# Reshaping a Minibinder Against a Restriction-Modification Specificity Protein

The target is a bacterial type I restriction modification DNA specificity domain-containing protein.

Target sequence: MPDDWQKACLLDIADYTNGLAMQKYRPTSHEQGIFVMKIKELRQGFCDSSSELCSNTVNPFYLIHNGDVIFSWSGSLLVDFWCGGLCGLNQHLFKVTSNKYAKWFYYCWTKFHLHHFITEAADKATTMGHIKRENLAKAEVVIPTKQVYLTVGDLLGQIYNLMIANRIEINTLSALRDTLLPKLMSGEIDVSKIELG

Starting binder sequence: HDDDSEEEAEEIEKQLEEAAKKLESLLKEYREISRSGSDDEDGRRRRADLLEKLFEQVEEVEVLLGLMPEIFASSR

This is the structural model for those sequences.
């Protein structure tokens, strides 16, 4: 990190890579397939039985894991840490990565500009819900001093990891509740086997 | 001028350091409660309340980072 604060743009600090047109990568009859993340799944934070499937053979770069930063640039605009387990990335979403900067840094700046883009679209009464790559290139960021970057990054990184862990736990508990609650209400499962919170 | 921009940048950096100290204190408290707290509803609620404070304080840091482009844009 430079010792002085520096002006840059989003594309200087991170790579924004679209997913695949997953309808071209359907699973064969010989494979179970992997759920596909579209905007619906990103918003709700998980895939479910209504989610589409893609082939197990898609390039692993387009397979998303817990903690990956996902950005939606069309339709609904959002950025988040994915916490819904393994899935394939749909073409309308971006995987956000960086070889130079830590996750907290490019997540924070993407989130900041996302809020700005939403506000501008609303103020101009435009119906266009799409962000172009040109908008990312013009979105200004500031690279802080090395000391600030490392100090803030250590703290924010720990807090974002706590957020991710909590969301994974919530998803796990919700799935357990949805599986076990009908059986508990019907009497199929012994109450002594259910963890009480 | 460059002097005005440098002074504004130093003030934001000071505020970031102060916000980071608040974050560090909240995170320490959360970890202590998590190590010694109960898993009943009261314990979960207390941890959840503290996480909410942490996330609110994170938003302050995010805002401070976002102010820097405006400072540089005001330069001639």
């Amino acid at each position: 990190m430079p010792d002085d604060w520096q002006k840059a743009c989003l594309l200087d600090i991170a790579d924004y890579t679209n997913g695949l047109a997953m309808q071209k990568y359907r699973p064969t009859s010989h494979e179970q397939g992997i759920f596909v993340m579209k905007i619906k799944e990103l918003r709700q934070g998980f895939c479910d039985s209504s989610s589409e499937l893609c082939s197990n053979t898609v390039n692993p770069f387009y397979l998303i894991h817990n903690g990956d930063v996902i950005f939606s640039w069309s339709g609904s605009l959002l950025v988040d840490f994915w916490c819904g387990g393994l899935c394939g990335l749909n073409q309308h979403l971006f995987k956000v990565t960086s070889n130079k900067y830590a996750k907290w840094f490019y997540y924070c700046w993407t989130k900041f500009h996302l809020h700005h883009f939403i506000t501008e679209a609303a103020d101009k009464a435009t119906t266009m819900g799409h962000i172009k790559r040109e908008n990312l290139a013009k979105a200004e960021v500031v690279i802080p001093t090395k000391q600030v970057y490392l100090t803030v990054g250590d703290l924010l990184g720990q807090i974002y990891n706590l957020m991710i862990a909590n969301r994974i736990e919530i998803n796990t508990l919700s799935a357990l509740r949805d599986t076990l609650l009908p059986k508990l209400m019907s009497g199929e499962i012994d109450v002594s086997k259910i963890e009480l919170g | 001028h460059d002097d005005d921009s440098e002074e504004e940048a130093e003030e934001i950096e000071k505020q970031l350091e102060e916000a980071a100290k608040k974050l560090e204190s909240l995170l320490k408290e959360y970890r202590e409660i998590s190590r010694s707290g109960s898993d009943d509803e009261d314990g979960r609620r207390r941890r959840a309340d503290l996480l909410e404070k942490l996330f609110e304080q994170v938003e302050e840091v995010e805002v401070l980072l976002g102010l820097m482009p405006e400072i540089f844009a005001s330069s001639r």

Every structure and binding outcome described here is computed, not measured.

## 1. D to S at position 40

The binder's D40 sits in a loop and makes no lasting contact with the target. The serine variant should bind about as well as its parent, the starting design. S40 finds no partner either, which probably explains why removing the charge matters so little. The substitution is not kept.

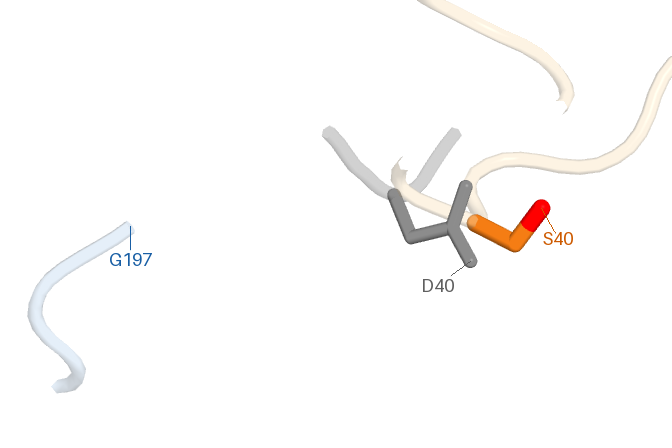
D to S at position 40, with the old side chain in gray, the new one in orange and target G197 in blue. The close-ups each come from a single predicted structure, whose polar contacts are dashed; some don't hold up in repeat predictions, and the text doesn't count them.

## 2. E to N at position 17 and L to Y at position 27

Both positions lie in the binder's first helix, where E17 has no steady partner and L27 rests against target Q158. Relative to the parent, the pair leaves the predicted association essentially unchanged.

N17 remains unengaged. Y27 touches target Q158 and I159, while binder R31 loses its hydrogen bond to Q158. The gain and loss may offset each other, and neither substitution is carried forward.

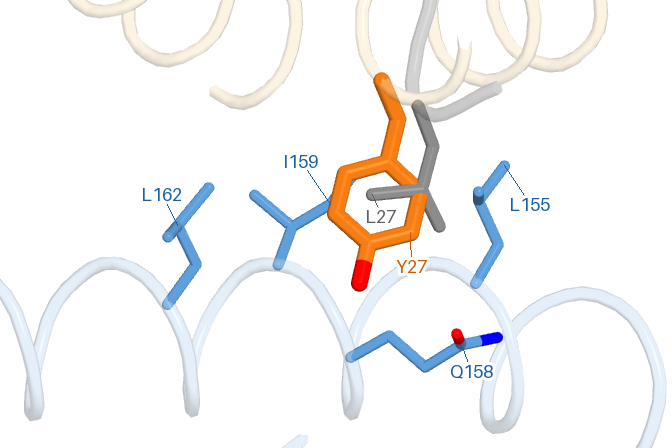
L to Y at position 27, with target L155, Q158, I159 and L162.

## 3. L to M at position 65

L65, in the binder's second helix, only grazes target W104 and W109. With methionine in place, predicted binding is about the same as for the parent. M65 reaches target W5, but this contact from a flexible, similarly nonpolar side chain seems to bring no net benefit. Leucine stays.

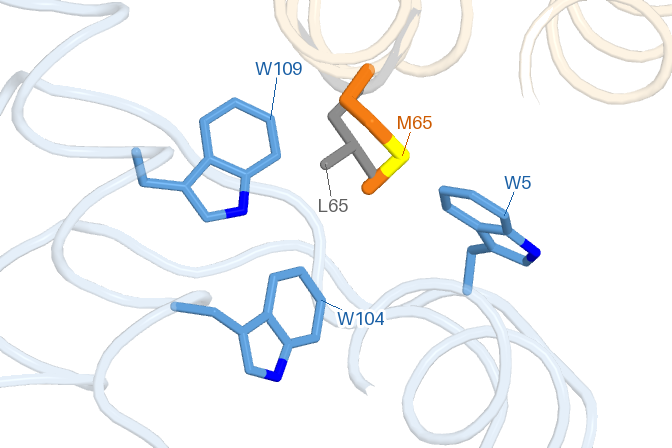
L to M at position 65, with target W5, W104 and W109.

## 4. F to L at position 55

F55, in the binder's second helix, lies against target I159 and M163. The leucine variant should bind far more tightly than the parent, and it becomes the new parent.

L55 retains only the M163 contact, so the contacts alone do not explain the gain. One possibility is that the smaller side chain lets the binder settle more comfortably against the target helix.

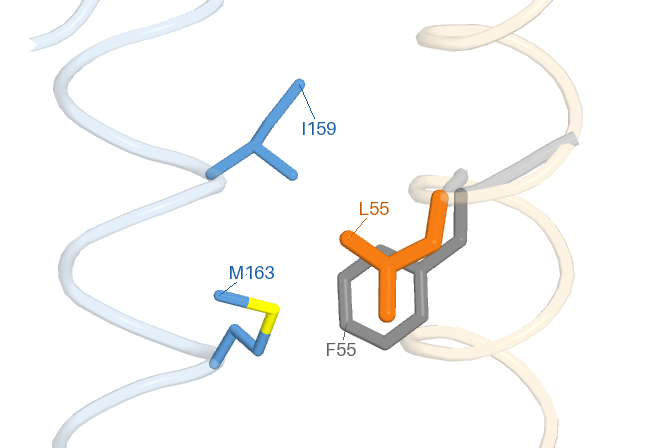
F to L at position 55, with target I159 and M163.

## 5. Y to M at position 30

Y30, in the binder's first helix, leans on target L162. Relative to the parent, methionine greatly weakens the predicted association and is dropped.

The variant has no reliably modelled position on the target, so its contacts cannot be read. A flat, rigid ring may provide support here that a flexible chain cannot.

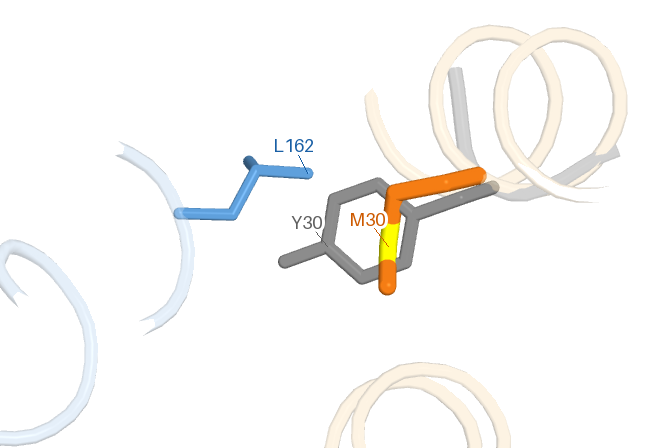
Y to M at position 30, with target L162.

## 6. L to I at position 55

The parent's L55 touches target M163. With isoleucine in place, predicted binding is much weaker than for the parent, so leucine remains.

I55 still touches M163, which suggests that shape matters beyond simple contact. Isoleucine has leucine's size but branches next to the backbone, restricting its fit in a helix. Leucine may avoid both that restriction and the bulk of phenylalanine.

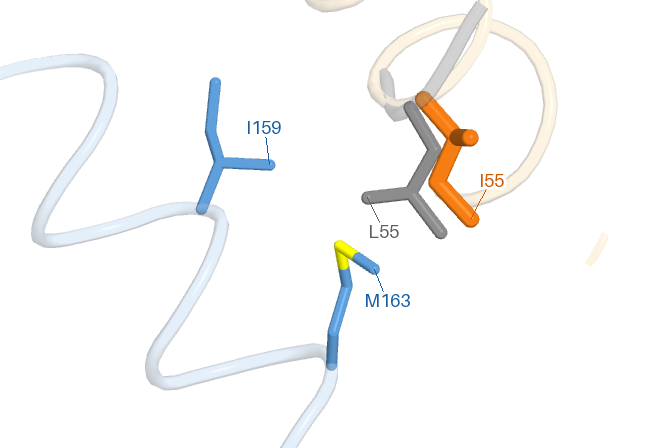
L to I at position 55, with target I159 and M163.

## 7. E to F at position 17

E17, in the binder's first helix, still has no stable contact with the target. The phenylalanine variant should bind more tightly than the parent, and it is carried forward.

F17 lies against target Q147, V148 and T151. Binder E13 also gains contact with target V148, and binder L16 with target W5. The large nonpolar ring probably covers a patch of helix that neither glutamate nor the earlier asparagine engages.

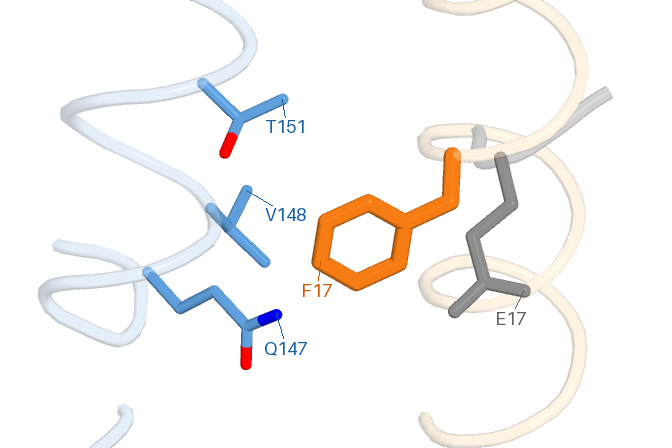
E to F at position 17, with target Q147, V148 and T151.

## 8. E to K at position 24

E24, in the binder's first helix, rests on target L155. Relative to the parent, lysine makes no appreciable difference to the computed association and is not kept.

K24 touches the same leucine, and binder E62 adds packing against target K111. Glutamate and lysine both offer a hydrocarbon stalk, which may matter more to L155 than the charge at its tip.

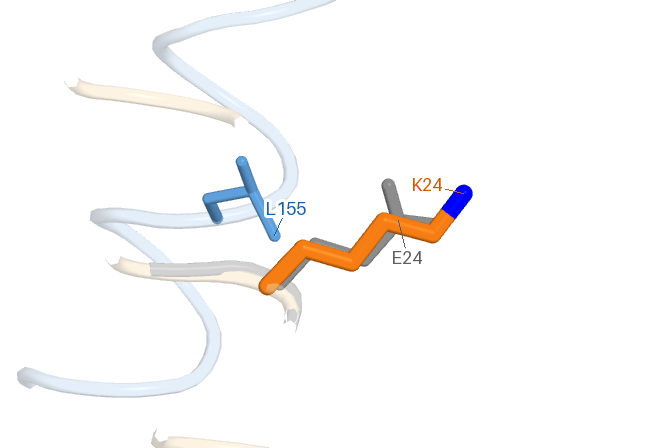
E to K at position 24, with target L155.

## 9. L to I at position 23 and Y to H at position 30

In the binder's first helix, L23 contacts target L155 and I159, and Y30 contacts target L162. With both substitutions in place, predicted binding is stronger than for the parent, and both are kept.

I23 and H30 have the same partners as their predecessors. Binder E62 gains packing against target K111, while binder L16, R31 and L55 lose their respective contacts with target W5, Q158 and M163. These shifts offer no clear explanation, and neither substitution can be credited alone. Histidine does preserve a flat ring at position 30, which methionine does not.

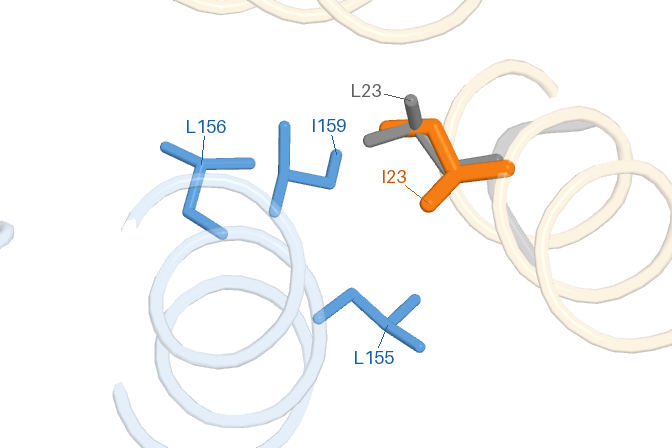
L to I at position 23, with target L155, L156 and I159.

## 10. H to L at position 30 and E to V at position 62

Binder H30 touches target L162. E62, in the binder's second helix, sits against target C108 and K111, forming a salt bridge with K111 and a hydrogen bond to Y160. The double variant should bind far less tightly than the parent, and it is discarded.

No dependable arrangement of the complex emerges. Valine cannot make glutamate's polar bonds, and leucine removes the ring at position 30. Either loss, or both, could be responsible.

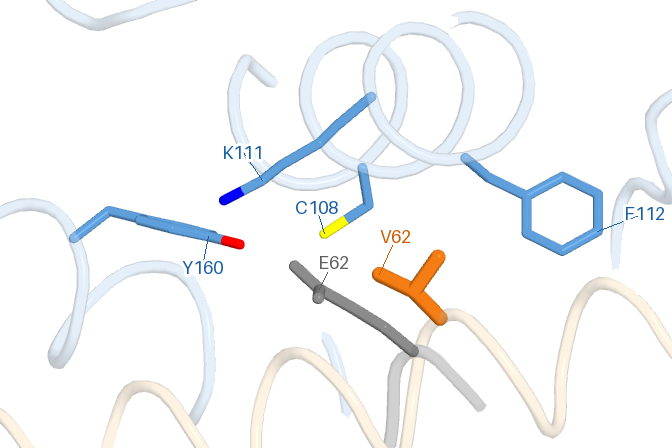
E to V at position 62, with target C108, K111, F112 and Y160.

## 11. L to Q at position 27

Binder L27 lies against target Q158. Relative to the parent, glutamine sharply weakens the modelled association, so leucine stays.

Q27 forms a hydrogen bond to target Q158 and touches I159, and binder L55 regains target M163. Added contacts need not help: burying an amide costs it interactions with water, which one hydrogen bond may not repay. The tyrosine tolerated in variant 2 shares leucine's largely nonpolar surface.

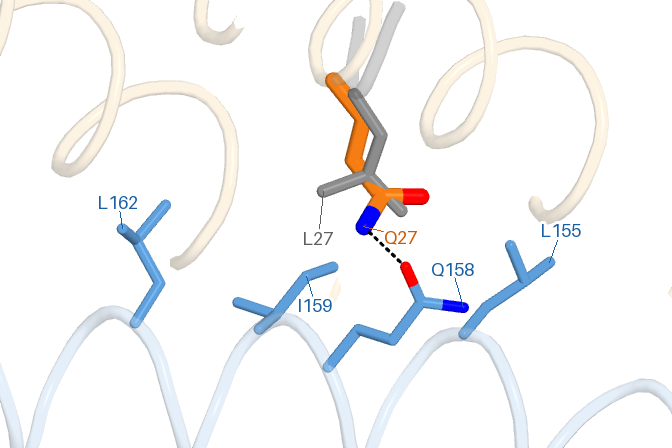
L to Q at position 27, with target L155, Q158, I159 and L162.

## 12. L to S at position 51

L51, in the binder's second helix, nestles against target M163 and N166. With serine in place, binding is expected to be far weaker than for the parent, and the substitution is rejected.

S51 makes no sustained contact. Binder L27, R31 and L55 pick up contacts with target I159, Q158 and M163, respectively, without making up the loss. Serine is probably too short and polar to cover this surface, and it also favors a helix less than leucine does.

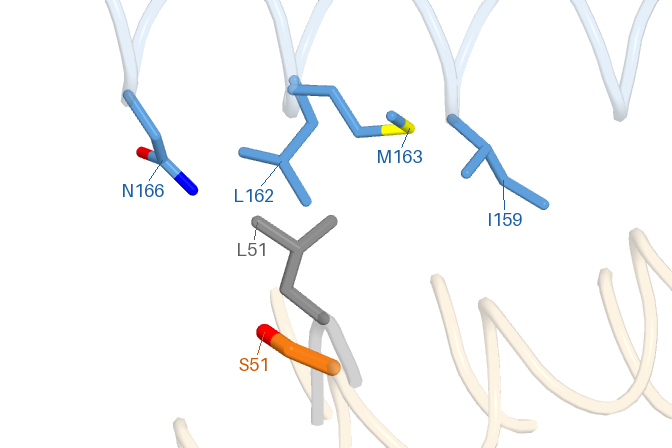
L to S at position 51, with target I159, L162, M163 and N166.

## 13. F to N at position 17, L to A at position 54 and F to I at position 72

Binder F17 covers target Q147, V148 and T151. In the binder's second helix, L54 touches target I159, and F72 touches target M1, W5, K7 and V142. The triple variant should bind much less tightly than the parent, and none of it is kept.

N17 loses the patch that the ring covers. A54 still reaches I159, as binder L27 now does, and I72 keeps every partner but M1. Losing F17 is a plausible cause given variant 7, but all three side chains shrink, and their effects cannot be separated.

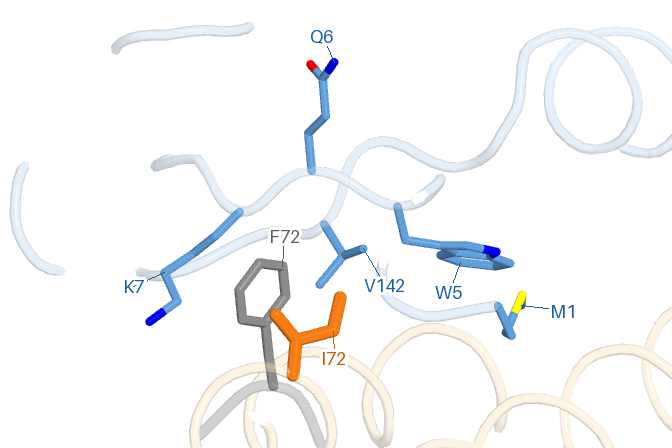
F to I at position 72, with target M1, W5, Q6, K7 and V142.

## 14. L to I at position 65

Binder L65 makes only glancing contact with target W104 and W109. Relative to the parent, isoleucine weakens the predicted association and is not adopted.

I65 presses against W109, and binder A9, I12 and I71 gain contact with target W5, but binder E62 loses target C108. Since methionine is tolerated here, branching next to the backbone may be what disturbs the fit, as suggested for position 55.

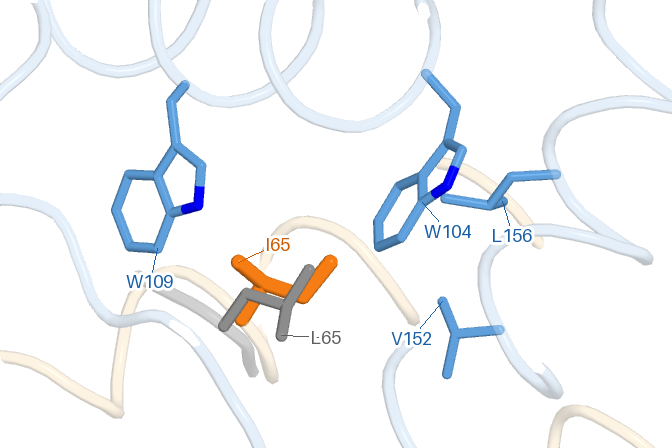
L to I at position 65, with target W104, W109, V152 and L156.

## 15. M to W at position 68

M68, in the binder's second helix, lies against target W5 and V142. With tryptophan in place, computed binding is far weaker than for the parent, so methionine remains.

W68 has the same partners, and binder A9 loses contact with target P2. So small a change hardly explains the drop, though the bulky, rigid ring may fit poorly where methionine can bend.

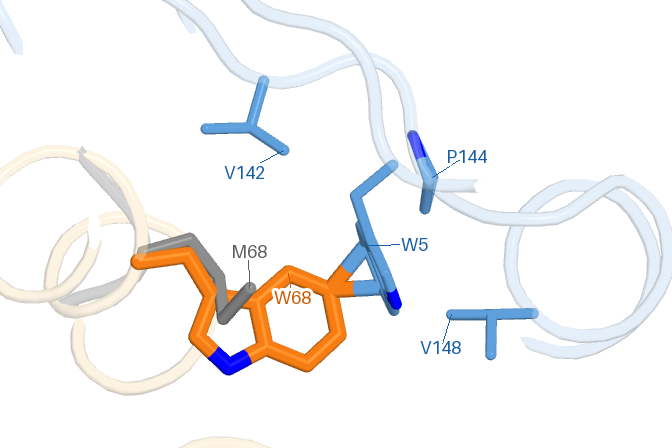
M to W at position 68, with target W5, V142, P144 and V148.

## 16. A to K at position 9, P to Y at position 69 and F to L at position 72

A9, in the binder's first helix, touches target P2. In its second helix, P69 contacts target W109 and V142, and F72 contacts target M1, W5, K7 and V142. This variant should bind more tightly than the parent, and all three substitutions are carried forward.

K9 forms a salt bridge with target D4. Y69 keeps proline's partners and adds target F112 and E140. L72 gives up M1 but gains a backbone hydrogen bond to K7. Elsewhere, binder L16 regains target W5, while binder E13 and V58 lose target V148 and L156, respectively. The charge pair, the broader aromatic surface and the removal of a proline from a helix could each contribute, but none is tested alone.

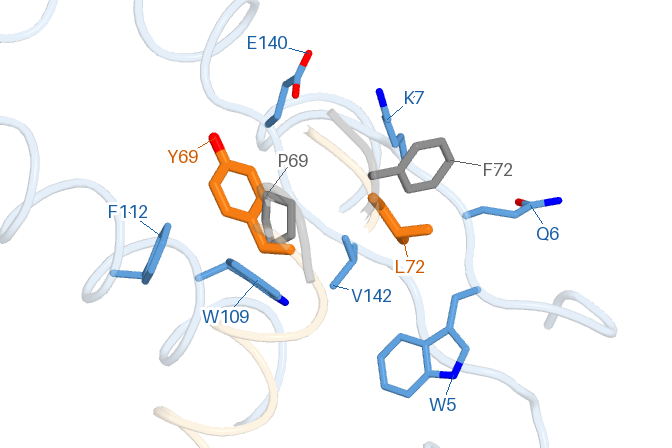
F to L at position 72 and P to Y at position 69, with target W5, Q6, K7, W109, F112, E140 and V142.

## 17. G to A at position 66

G66, in the binder's second helix, just brushes target F112. Relative to the parent, alanine leaves the predicted association about the same. A66 rests against F112, but one methyl group apparently adds too little to matter, and glycine stays.

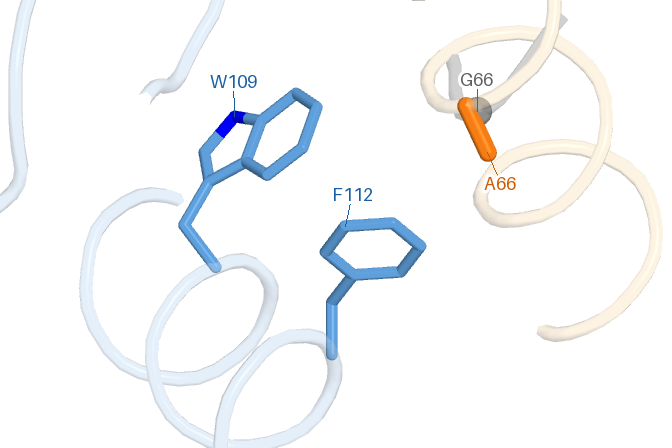
G to A at position 66, with target W109 and F112.

## The resulting design

The best design overall is variant 16, which is predicted to bind far more tightly than the starting design. It carries A to K at position 9, E to F at 17, L to I at 23, Y to H at 30, F to L at 55, P to Y at 69 and F to L at 72.

Final binder sequence: HDDDSEEEKEEIEKQLFEAAKKIESLLKEHREISRSGSDDEDGRRRRADLLEKLLEQVEEVEVLLGLMYEILASSR

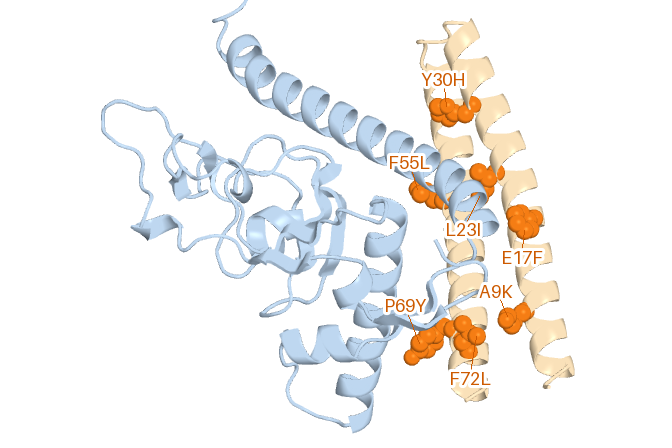
The whole final complex, with the target in pale blue, the binder in pale orange and the side chains that differ from the start as orange spheres.

## What this target wants from a binder

The predictions favor mostly nonpolar coverage of the target's helical surface from Q147 to N166. On the binder, that means phenylalanine at 17 and leucines at 27, 51 and 55, alongside I23, L54, V58 and V61. A flat ring, tyrosine or histidine, appears preferred at binder position 30, opposite target L162.

Around target W5, W109 and V142, the predictions favor leucine or methionine at binder position 65 and methionine at 68. Binder Y69 and L72 are favored as a set with K9, which pairs with target D4. The best design also keeps the polar bonds from binder E13 to target W5 and from binder E62 to target K111 and Y160, although neither glutamate is tested alone.

The predictions argue against polar replacements such as glutamine at binder position 27 or serine at 51, isoleucine at 55 or 65, bulky rings at 55 or 68, and losing the ring at 30. Throughout, they appear to favor a side chain of suitable shape and polarity over one that merely touches more of the target.